Engineer: This site mixes nonpolar side chains with acidic and basic ones, so a binder has to cover greasy surface without stranding a charge. The target is a helix-turn-helix domain-containing protein from Pedobacter, and the binder is an antibody Fv, numbered sequentially along each chain.

The target sequence is: MGEEMHYQLISERIRLKRIQLEITQEKMAAELKISISTYSKNEKNAKDIPLERFFHIAQLLDFPVEEIISQ

The starting heavy and light chains are: VH: QVHLVQSGAEVKKPGASVKVSCKASGYTFSTGQIHWVRQAPGQRLEWMGWINLALDITRYSQKFQDRVTITRDTSASTAYMELSSLRSEDTAVYYCALYMPSGYFYREEIWGQGTMVTVSS VL: DIVMTQSPDSLAVSLGERATINCKSSQNLSFGGSKINYLAWYQQKPGQPPKLLFYWASRRASGVPDRFSGSGSGTDFTLTISSLQAEDVAVYYCHQSLTGRWTFGGGTKVEIK

A model of the two together, with the target as the first chain:
Amino acid sequence: MGEEMHYQLISERIRLKRIQLEITQEKMAAELKISISTYSKNEKNAKDIPLERFFHIAQLLDFPVEEIISQ
Amino acid sequence: QVHLVQSGAEVKKPGASVKVSCKASGYTFSTGQIHWVRQAPGQRLEWMGWINLALDITRYSQKFQDRVTITRDTSASTAYMELSSLRSEDTAVYYCALYMPSGYFYREEIWGQGTMVTVSS
Amino acid sequence: DIVMTQSPDSLAVSLGERATINCKSSQNLSFGGSKINYLAWYQQKPGQPPKLLFYWASRRASGVPDRFSGSGSGTDFTLTISSLQAEDVAVYYCHQSLTGRWTFGGGTKVEIK
């Protein structure tokens, strides 16, 4: 799987997990202490998520990194 | 090692409320999920609700949403489940379960020992 | 809600023989192009809390004997005990965690014939 396509899968997995857990982007952004716009952009473009924030997102969603990055 | 210890058995009259505690040792209640599941005698496991500890979000099963409240005290590493307006059908063992995002790859899950709640006239 | 249907409701198997338990979900338990299925198996003995056997349908939990295996994907899942032992007498539950709102199958009581 190409690197760009893999990041698109990661983005989709984060979005779908958040929706499945019934968590709003507003709630995620508030907890991460970033704007809703920044969170929305990060969720769509996982390759642009700062590493520390990526792990924080995973932790908030209770979504182990192994599951997120699996191919 | 993480352990969950629940409060002791309770006997209640119909119409009363019960509050069951679930105390963790070896775990800081800053992330993860606490689920509450009950089991009436001879019956299946029945999910009641959960709390996401990082986001402080609770969700309840539709069956219980009018009568159940799930809370936690982070400083005490303790979760609580309160069920109000008790009926005889609420007689069950009540379990707490901790789902921990165990870093990179482990799916960790710890169950409390269960709390018997008996509702009788 | 996602409905989990187990079969059979009870199963009597001779010691050393194979026990097979089926679980069907009302919807696909994977998402996001992942091969991960959010299906777990639990073993419960009288007076004890449930014990996790498998998660992600086939990933073995710590301390689970090799005679147990989990398989399946999508909506159809199987727990197999290749050679039933006396300590395997229990009720077995399947469980989904796809939505964060857990649902359990009705359970399968396994007994020695």

Analyst: All the structures and effects here come from computer prediction, with nothing measured. Each variant is compared with the template, meaning the best design so far.

Engineer: Light Phe31 rests against target Arg13, Leu16, Lys17 and Phe63. Would you expect glutamate in its place to loosen the binder's hold?

Analyst: Yes, the predicted hold loosens. Glu31 touches target Lys17 and Gln20 and hydrogen-bonds to the Lys17 backbone, but leaves Arg13, Leu16 and Phe63. Despite the positive charges nearby, this patch seems to prefer a nonpolar ring.

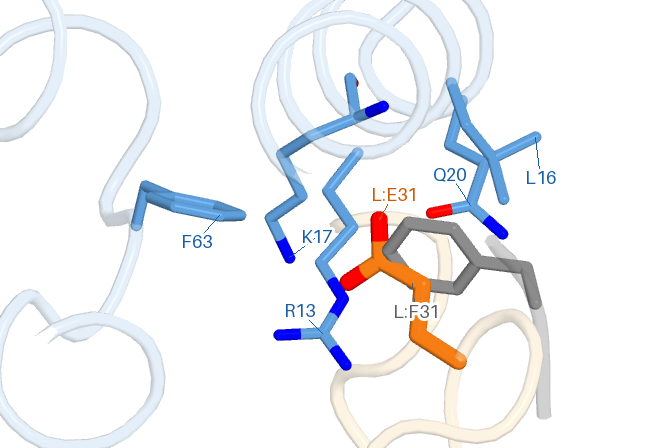
Glutamate in place of light Phe31, with the old side chain gray, the new one orange, and target Arg13, Leu16, Lys17, Gln20 and Phe63 blue. In every panel, a dashed line is a polar contact in that particular model; some don't hold up in repeat predictions, and the text doesn't count them.

Engineer: Heavy Asn52 hydrogen-bonds to target Asp62 and the Leu60 backbone. What's the likely effect of isoleucine in its place, with arginine in place of light Phe31?

Analyst: Likely a large loss in binding. No reliable pose emerges. Isoleucine cannot make those side-chain bonds, and arginine would face a basic patch, so either could be responsible.

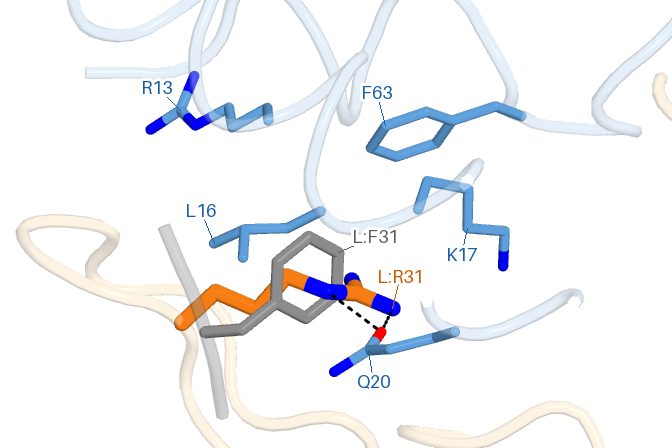
Arginine in place of light Phe31, with target Arg13, Leu16, Lys17, Gln20 and Phe63.

Engineer: Heavy Phe105 only grazes target Glu66. How does tyrosine in its place, with lysine in place of light Phe31, change affinity?

Analyst: It probably lowers it sharply. Neither new residue keeps a steady contact. The mutations aren't separated, but every variant with a charge at light 31 has fared worse, which suggests the ring matters.

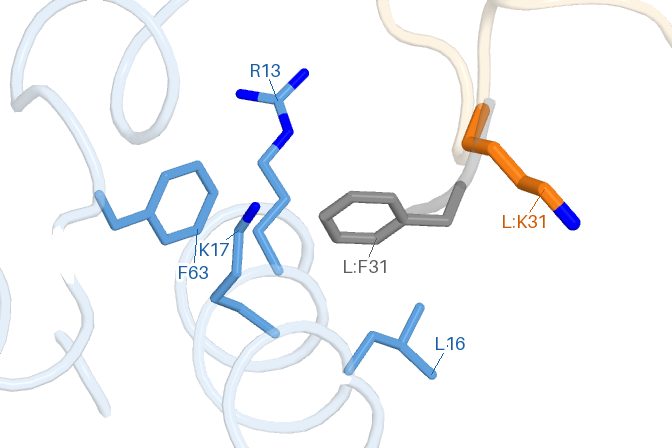
Lysine in place of light Phe31, with target Arg13, Leu16, Lys17 and Phe63.

Engineer: Light Arg59 and Arg101 form salt bridges with target Glu66 and Glu22, respectively. Does lysine in place of Arg59, with isoleucine in place of Arg101, compromise recognition?

Analyst: Yes, predicted recognition suffers. Lys59 keeps its bridge, while Ile101 finds no lasting partner. The missing charge pair with Glu22 is the likelier cause, though it isn't isolated.

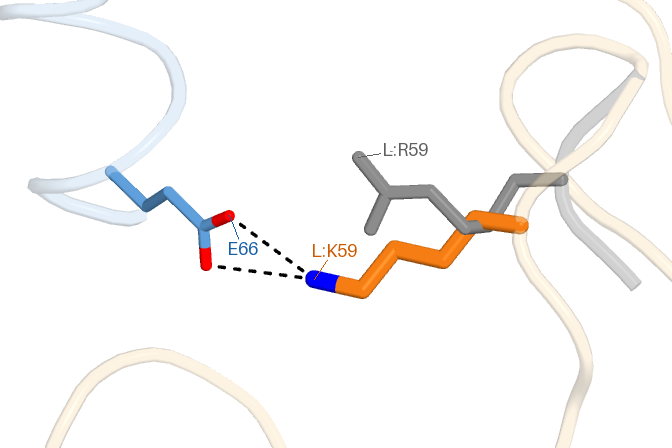
Lysine in place of light Arg59, with target Glu66.

Engineer: Light Tyr38 touches and hydrogen-bonds to target Glu67, and light Gly100 brushes Leu21. Does phenylalanine in place of Tyr38, with asparagine in place of Gly100, enhance binding?

Analyst: No, modelled binding falls steeply, and the complex has no dependable arrangement. Losing the hydroxyl or crowding the glycine's space could each contribute.

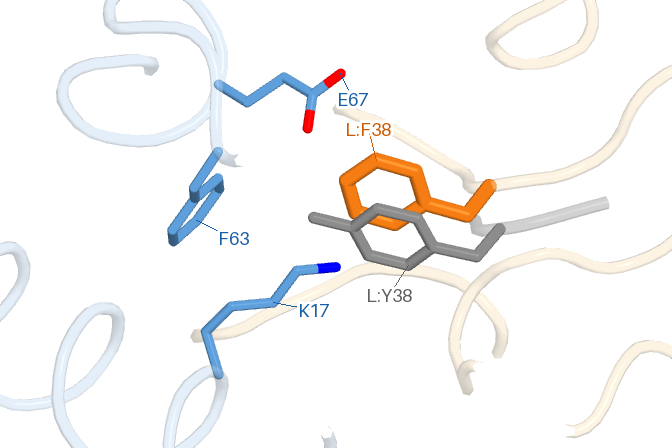
Phenylalanine in place of light Tyr38, with target Lys17, Phe63 and Glu67.

Engineer: Heavy Leu55 nestles among target Ile23, Lys27, Glu31 and Leu60, its backbone bonded to Lys27. Does the variant with lysine in its place show enhanced affinity over the template?

Analyst: No, predicted affinity is greatly diminished, with no convincing pose. Target Ile23 and Leu60 offer nonpolar surface, which presumably accommodates a charge poorly.

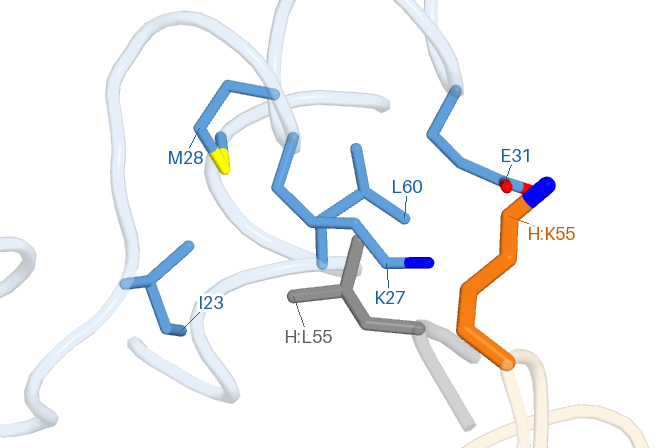
Lysine in place of heavy Leu55, laid onto the earlier pose, with target Ile23, Lys27, Met28, Glu31 and Leu60.

Engineer: Heavy Gly103 skims target Pro64 and Val65. Would you expect asparagine in its place, with phenylalanine in place of light Tyr38, the partner of target Glu67, to loosen the hold?

Analyst: Yes, it loosens in the model. Phe38 still touches Glu67 but cannot hydrogen-bond to it, Asn103 makes no steady contact, and heavy Tyr104 loses its backbone bond to target Glu66. Either missing bond might matter.

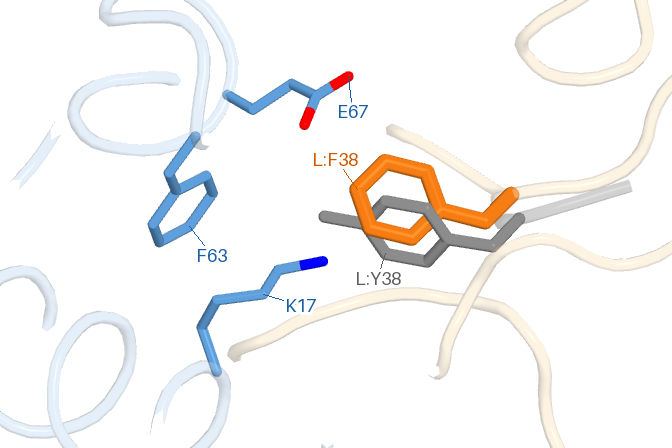
Phenylalanine in place of light Tyr38, with target Lys17, Phe63 and Glu67.

Engineer: Light Ser30 has no regular contact, and light Ser34 just reaches target Arg13 and Ser70. What's the likely effect of glutamate in place of Ser30 and threonine in place of Ser34?

Analyst: Likely a gain in binding, and this becomes the template. The pose shifts, with Thr34 against target Arg13, Phe63 and Glu67, while Glu30 has no steady partner. Threonine's extra methyl may improve the fit, but the pair shares the credit.

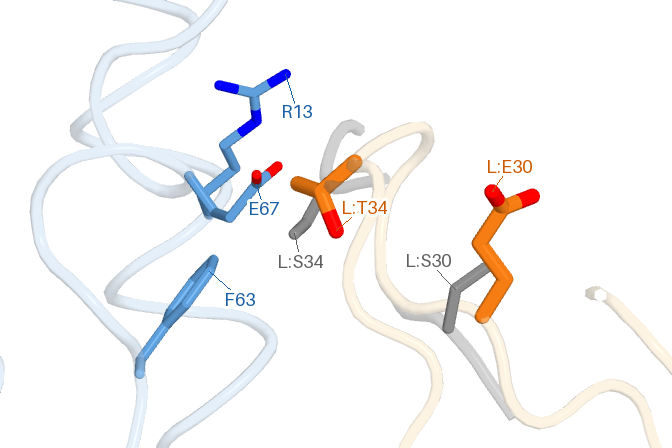
Threonine and glutamate in place of light Ser34 and Ser30, with the old binder laid onto the new pose, beside target Arg13, Phe63 and Glu67.

Engineer: Heavy Leu55 still sits by target Ile23 and Leu60, and light Gly32 lightly touches Arg13. How does aspartate in place of each change affinity?

Analyst: It probably lowers it greatly, and no trustworthy pose remains. As with lysine, a charge at heavy 55 may be ill suited, though Asp32 could contribute.

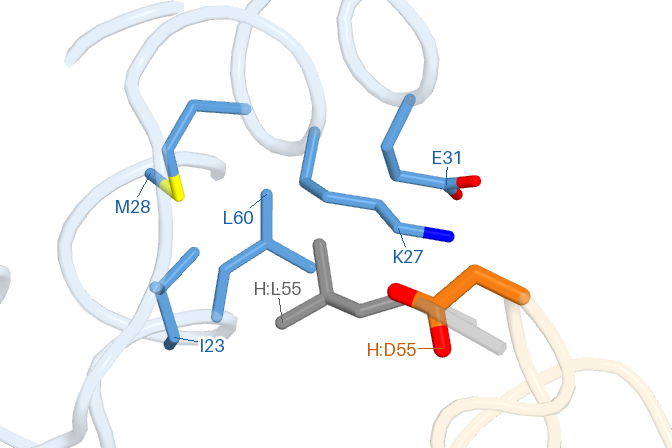
Aspartate in place of heavy Leu55, laid onto the earlier pose, with target Ile23, Lys27, Met28, Glu31 and Leu60.

Engineer: Heavy Ala54 touches target Glu31, and heavy Tyr104 touches Phe55. Does isoleucine in place of Ala54, with tryptophan in place of Tyr104, compromise recognition?

Analyst: Yes, severely, by prediction. Ile54 meets target Leu60 and Trp104 meets Phe55 and Val65, but the pose moves and light Thr34 leaves Phe63 and Glu67. The added bulk may displace contacts elsewhere.

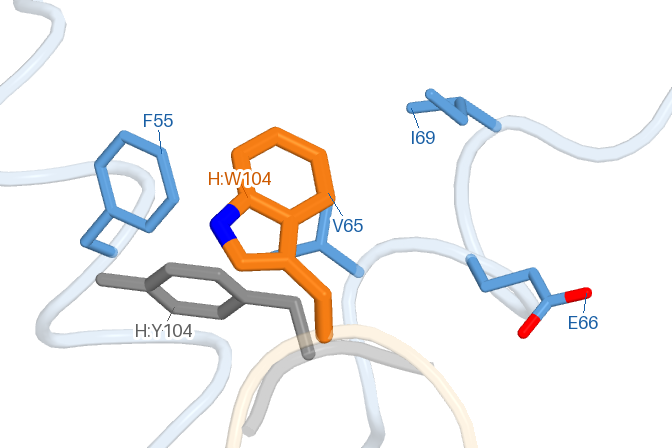
Tryptophan in place of heavy Tyr104, with the old binder laid onto the new pose, beside target Phe55, Val65, Glu66 and Ile69.

Engineer: Light Tyr38 now touches target Lys17 and bonds to the Asp62 backbone. Does arginine in its place, with proline in place of heavy Tyr104 beside target Phe55, enhance binding?

Analyst: No, it reduces computed binding. Pro104 keeps the Phe55 contact and adds a backbone bond to target Val65. Arg38 bridges to Glu67 but sits near Lys17, where repulsion may offset the gain. Neither mutation is isolated.

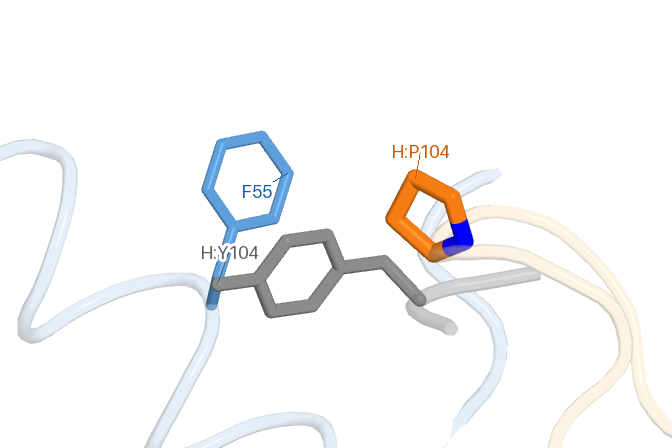
Proline in place of heavy Tyr104, with target Phe55.

Engineer: Heavy Asn52 has no steady contact in this template. Does the variant with lysine in its place show enhanced affinity?

Analyst: No, it is predicted to be much diminished. Lys52 touches target Ile23 and Leu61, bonds to the Leu60 backbone and bridges to Asp62. However, heavy Ala54, Leu55 and Asp56 each lose a contact, so the longer side chain may unseat its own loop.

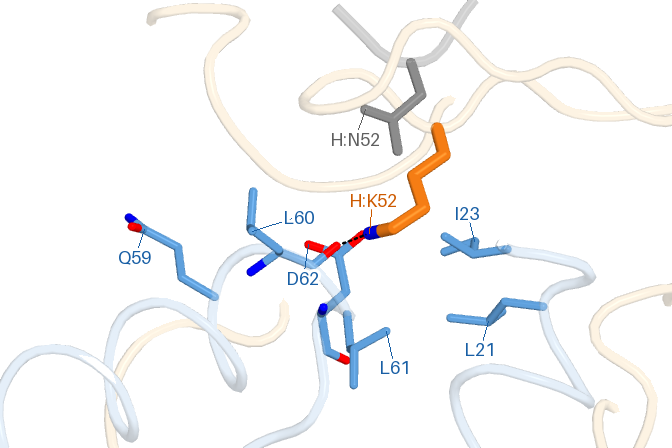
Lysine in place of heavy Asn52, with target Leu21, Ile23, Gln59, Leu60, Leu61 and Asp62.

Engineer: Light Leu98 lies against target Gln20, and its backbone bonds to Lys17. Would you expect glycine in its place to loosen the hold?

Analyst: Yes, the modelled hold loosens. The pose shifts, and Gly98 offers only a backbone bond to Gln20. Losing the side chain probably removes support and makes the loop floppier.

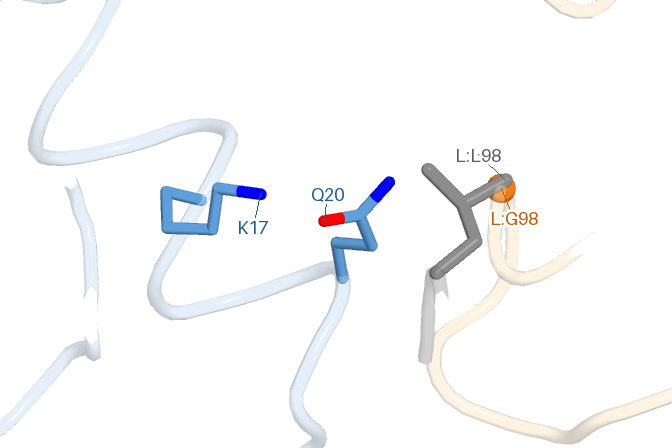
Glycine in place of light Leu98, with target Lys17 and Gln20.

Engineer: Light Ile36 touches target Phe63, Pro64 and Glu67. What's the likely effect of arginine in its place, with phenylalanine in place of heavy Tyr104, still beside target Phe55?

Analyst: Likely a gain in binding, and both mutations enter the template. In a shifted pose, Arg36 bridges to target Glu66 and Glu67, while Phe104 lies against Val65 and Glu66 and forms backbone bonds with both. A positive charge plausibly suits that acidic pair, though either mutation could drive the gain.

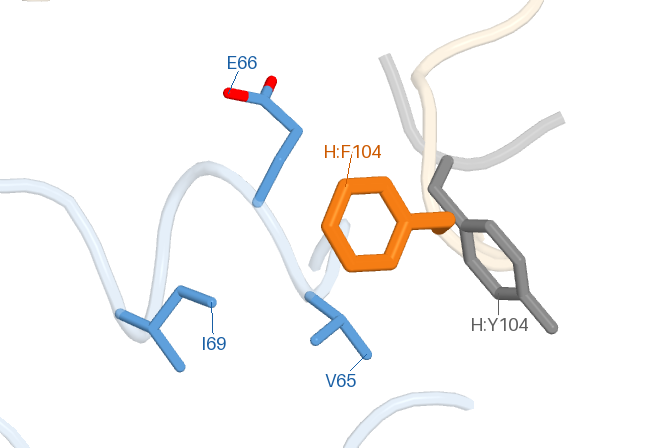
Phenylalanine in place of heavy Tyr104, with the old binder laid onto the new pose, beside target Val65, Glu66 and Ile69.

Engineer: Heavy Gly103 now makes a backbone bond to target Val65. How does leucine in its place change affinity?

Analyst: It probably raises it, so Leu103 joins the template. The backbone bond stays, and the side chain settles against target Phe55, Gln59 and Val65. It seems to cover largely nonpolar surface that glycine leaves open and that the earlier, polar asparagine did not engage.

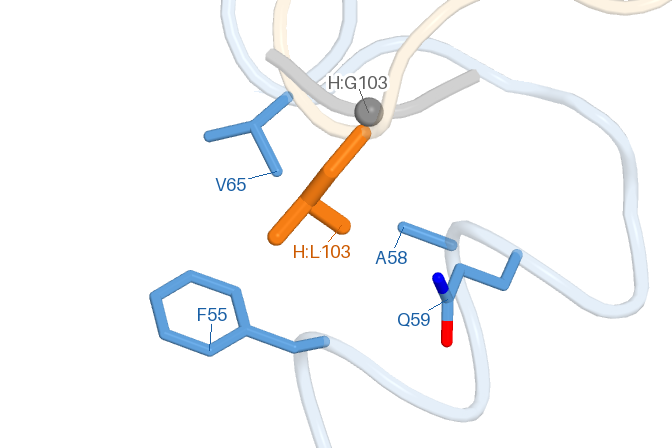
Leucine in place of heavy Gly103, with target Phe55, Ala58, Gln59 and Val65.

Engineer: Heavy Gly32 bonds through its backbone to target Asp62. Heavy Phe104 touches Phe55 and Val65, with a backbone bond to Glu66. Does histidine in place of Gly32, with isoleucine in place of Phe104, compromise recognition?

Analyst: Yes, it is expected to. His32 bonds to Asp62, but Ile104 loses steady contact, and heavy Leu103 leaves Phe55 and Val65. The ring may brace its neighbor, although the histidine could also be at fault.

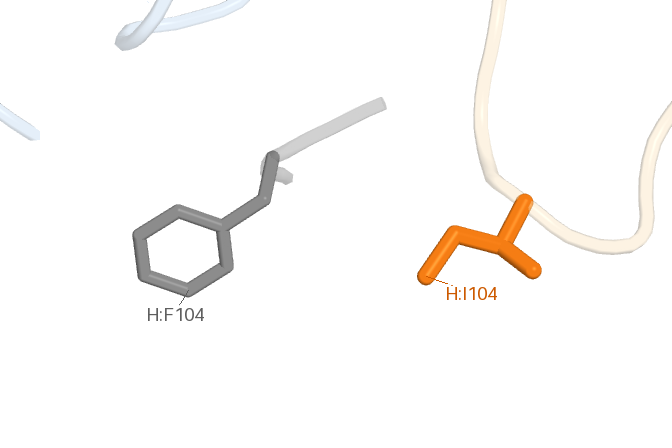
Isoleucine in place of heavy Phe104, with the old binder laid onto the new pose and no target residue close enough to draw.

Engineer: Heavy Asn52 again bonds to the target's Leu60 backbone, and light Thr34 touches Arg13. Does lysine in place of Asn52, with serine in place of Thr34, enhance binding?

Analyst: No, it reduces predicted binding. Lys52 makes the same contacts as before, including the Asp62 bridge, while Ser34 hardly reaches Arg13. Both may contribute, and once more that bridge brings no net gain.

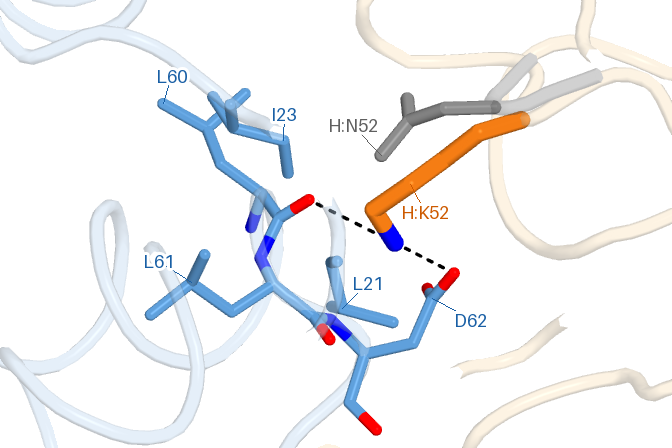
Lysine in place of heavy Asn52, with target Leu21, Ile23, Leu60, Leu61 and Asp62.

Engineer: Light Gly100 brushes target Gln20 and Leu21. Does the variant with glutamate in its place show enhanced affinity over the template?

Analyst: No, computed affinity is far lower. Glu100 presses against Leu21, while heavy Asn52 loses its bond to target Leu60 and heavy Pro101 leaves Pro64. Together with the asparagine variant, this suggests little tolerance for a polar side chain here.

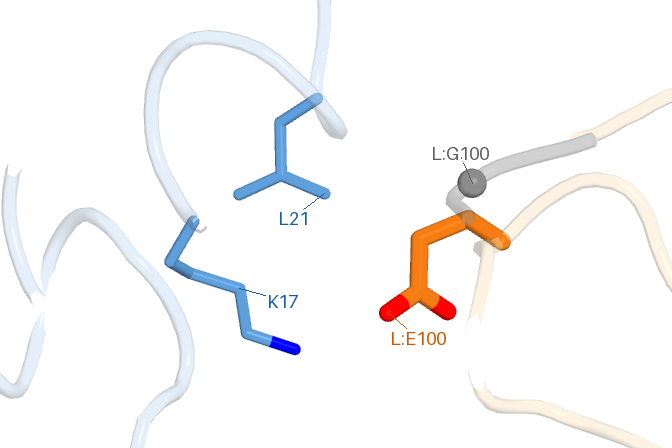
Glutamate in place of light Gly100, with target Lys17 and Leu21.

Engineer: Which design comes out best overall?

Analyst: The template carrying light Glu30, Thr34 and Arg36 with heavy Leu103 and Phe104. It is predicted to bind far better than the start, with a confidently modelled interface.

Its chains are: VH: QVHLVQSGAEVKKPGASVKVSCKASGYTFSTGQIHWVRQAPGQRLEWMGWINLALDITRYSQKFQDRVTITRDTSASTAYMELSSLRSEDTAVYYCALYMPSLFFYREEIWGQGTMVTVSS VL: DIVMTQSPDSLAVSLGERATINCKSSQNLEFGGTKRNYLAWYQQKPGQPPKLLFYWASRRASGVPDRFSGSGSGTDFTLTISSLQAEDVAVYYCHQSLTGRWTFGGGTKVEIK

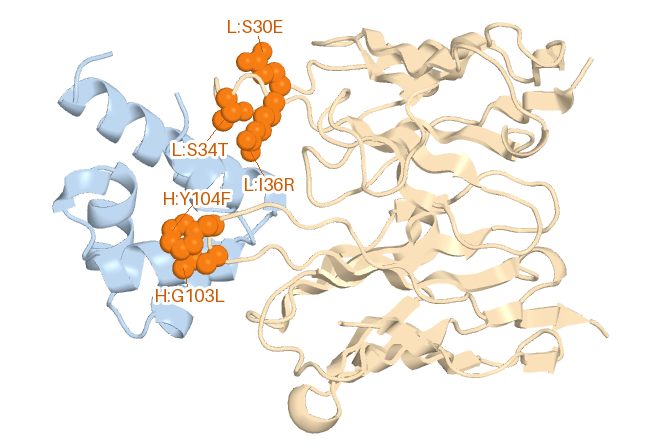
The whole final complex, with the target pale blue, the binder pale orange, and side chains that differ from the start as orange spheres.

Engineer: So what does this target want from a binder?

Analyst: The predictions favor nonpolar cover in three places: light Phe31 over target Leu16 and Phe63, heavy Leu55 against Ile23 and Leu60, and heavy Leu103 and Phe104 on Phe55 and Val65.

Around these, they favor polar partners for the target's acids: light Arg36 for Glu66, light Tyr38 for Glu67, light Arg101 and heavy Arg59 for Glu22, and heavy Gly32 and Gln33 for Asp62. Light Thr34 and Leu98 add packing at target Arg13 and Gln20. Several of these preferences rest on paired mutations or modelled contacts alone.

They disfavor charges at light 31 and heavy 55, lysine at heavy 52, and polar side chains in place of light Gly100. A new salt bridge seems worthwhile only if the surrounding interface stays well seated.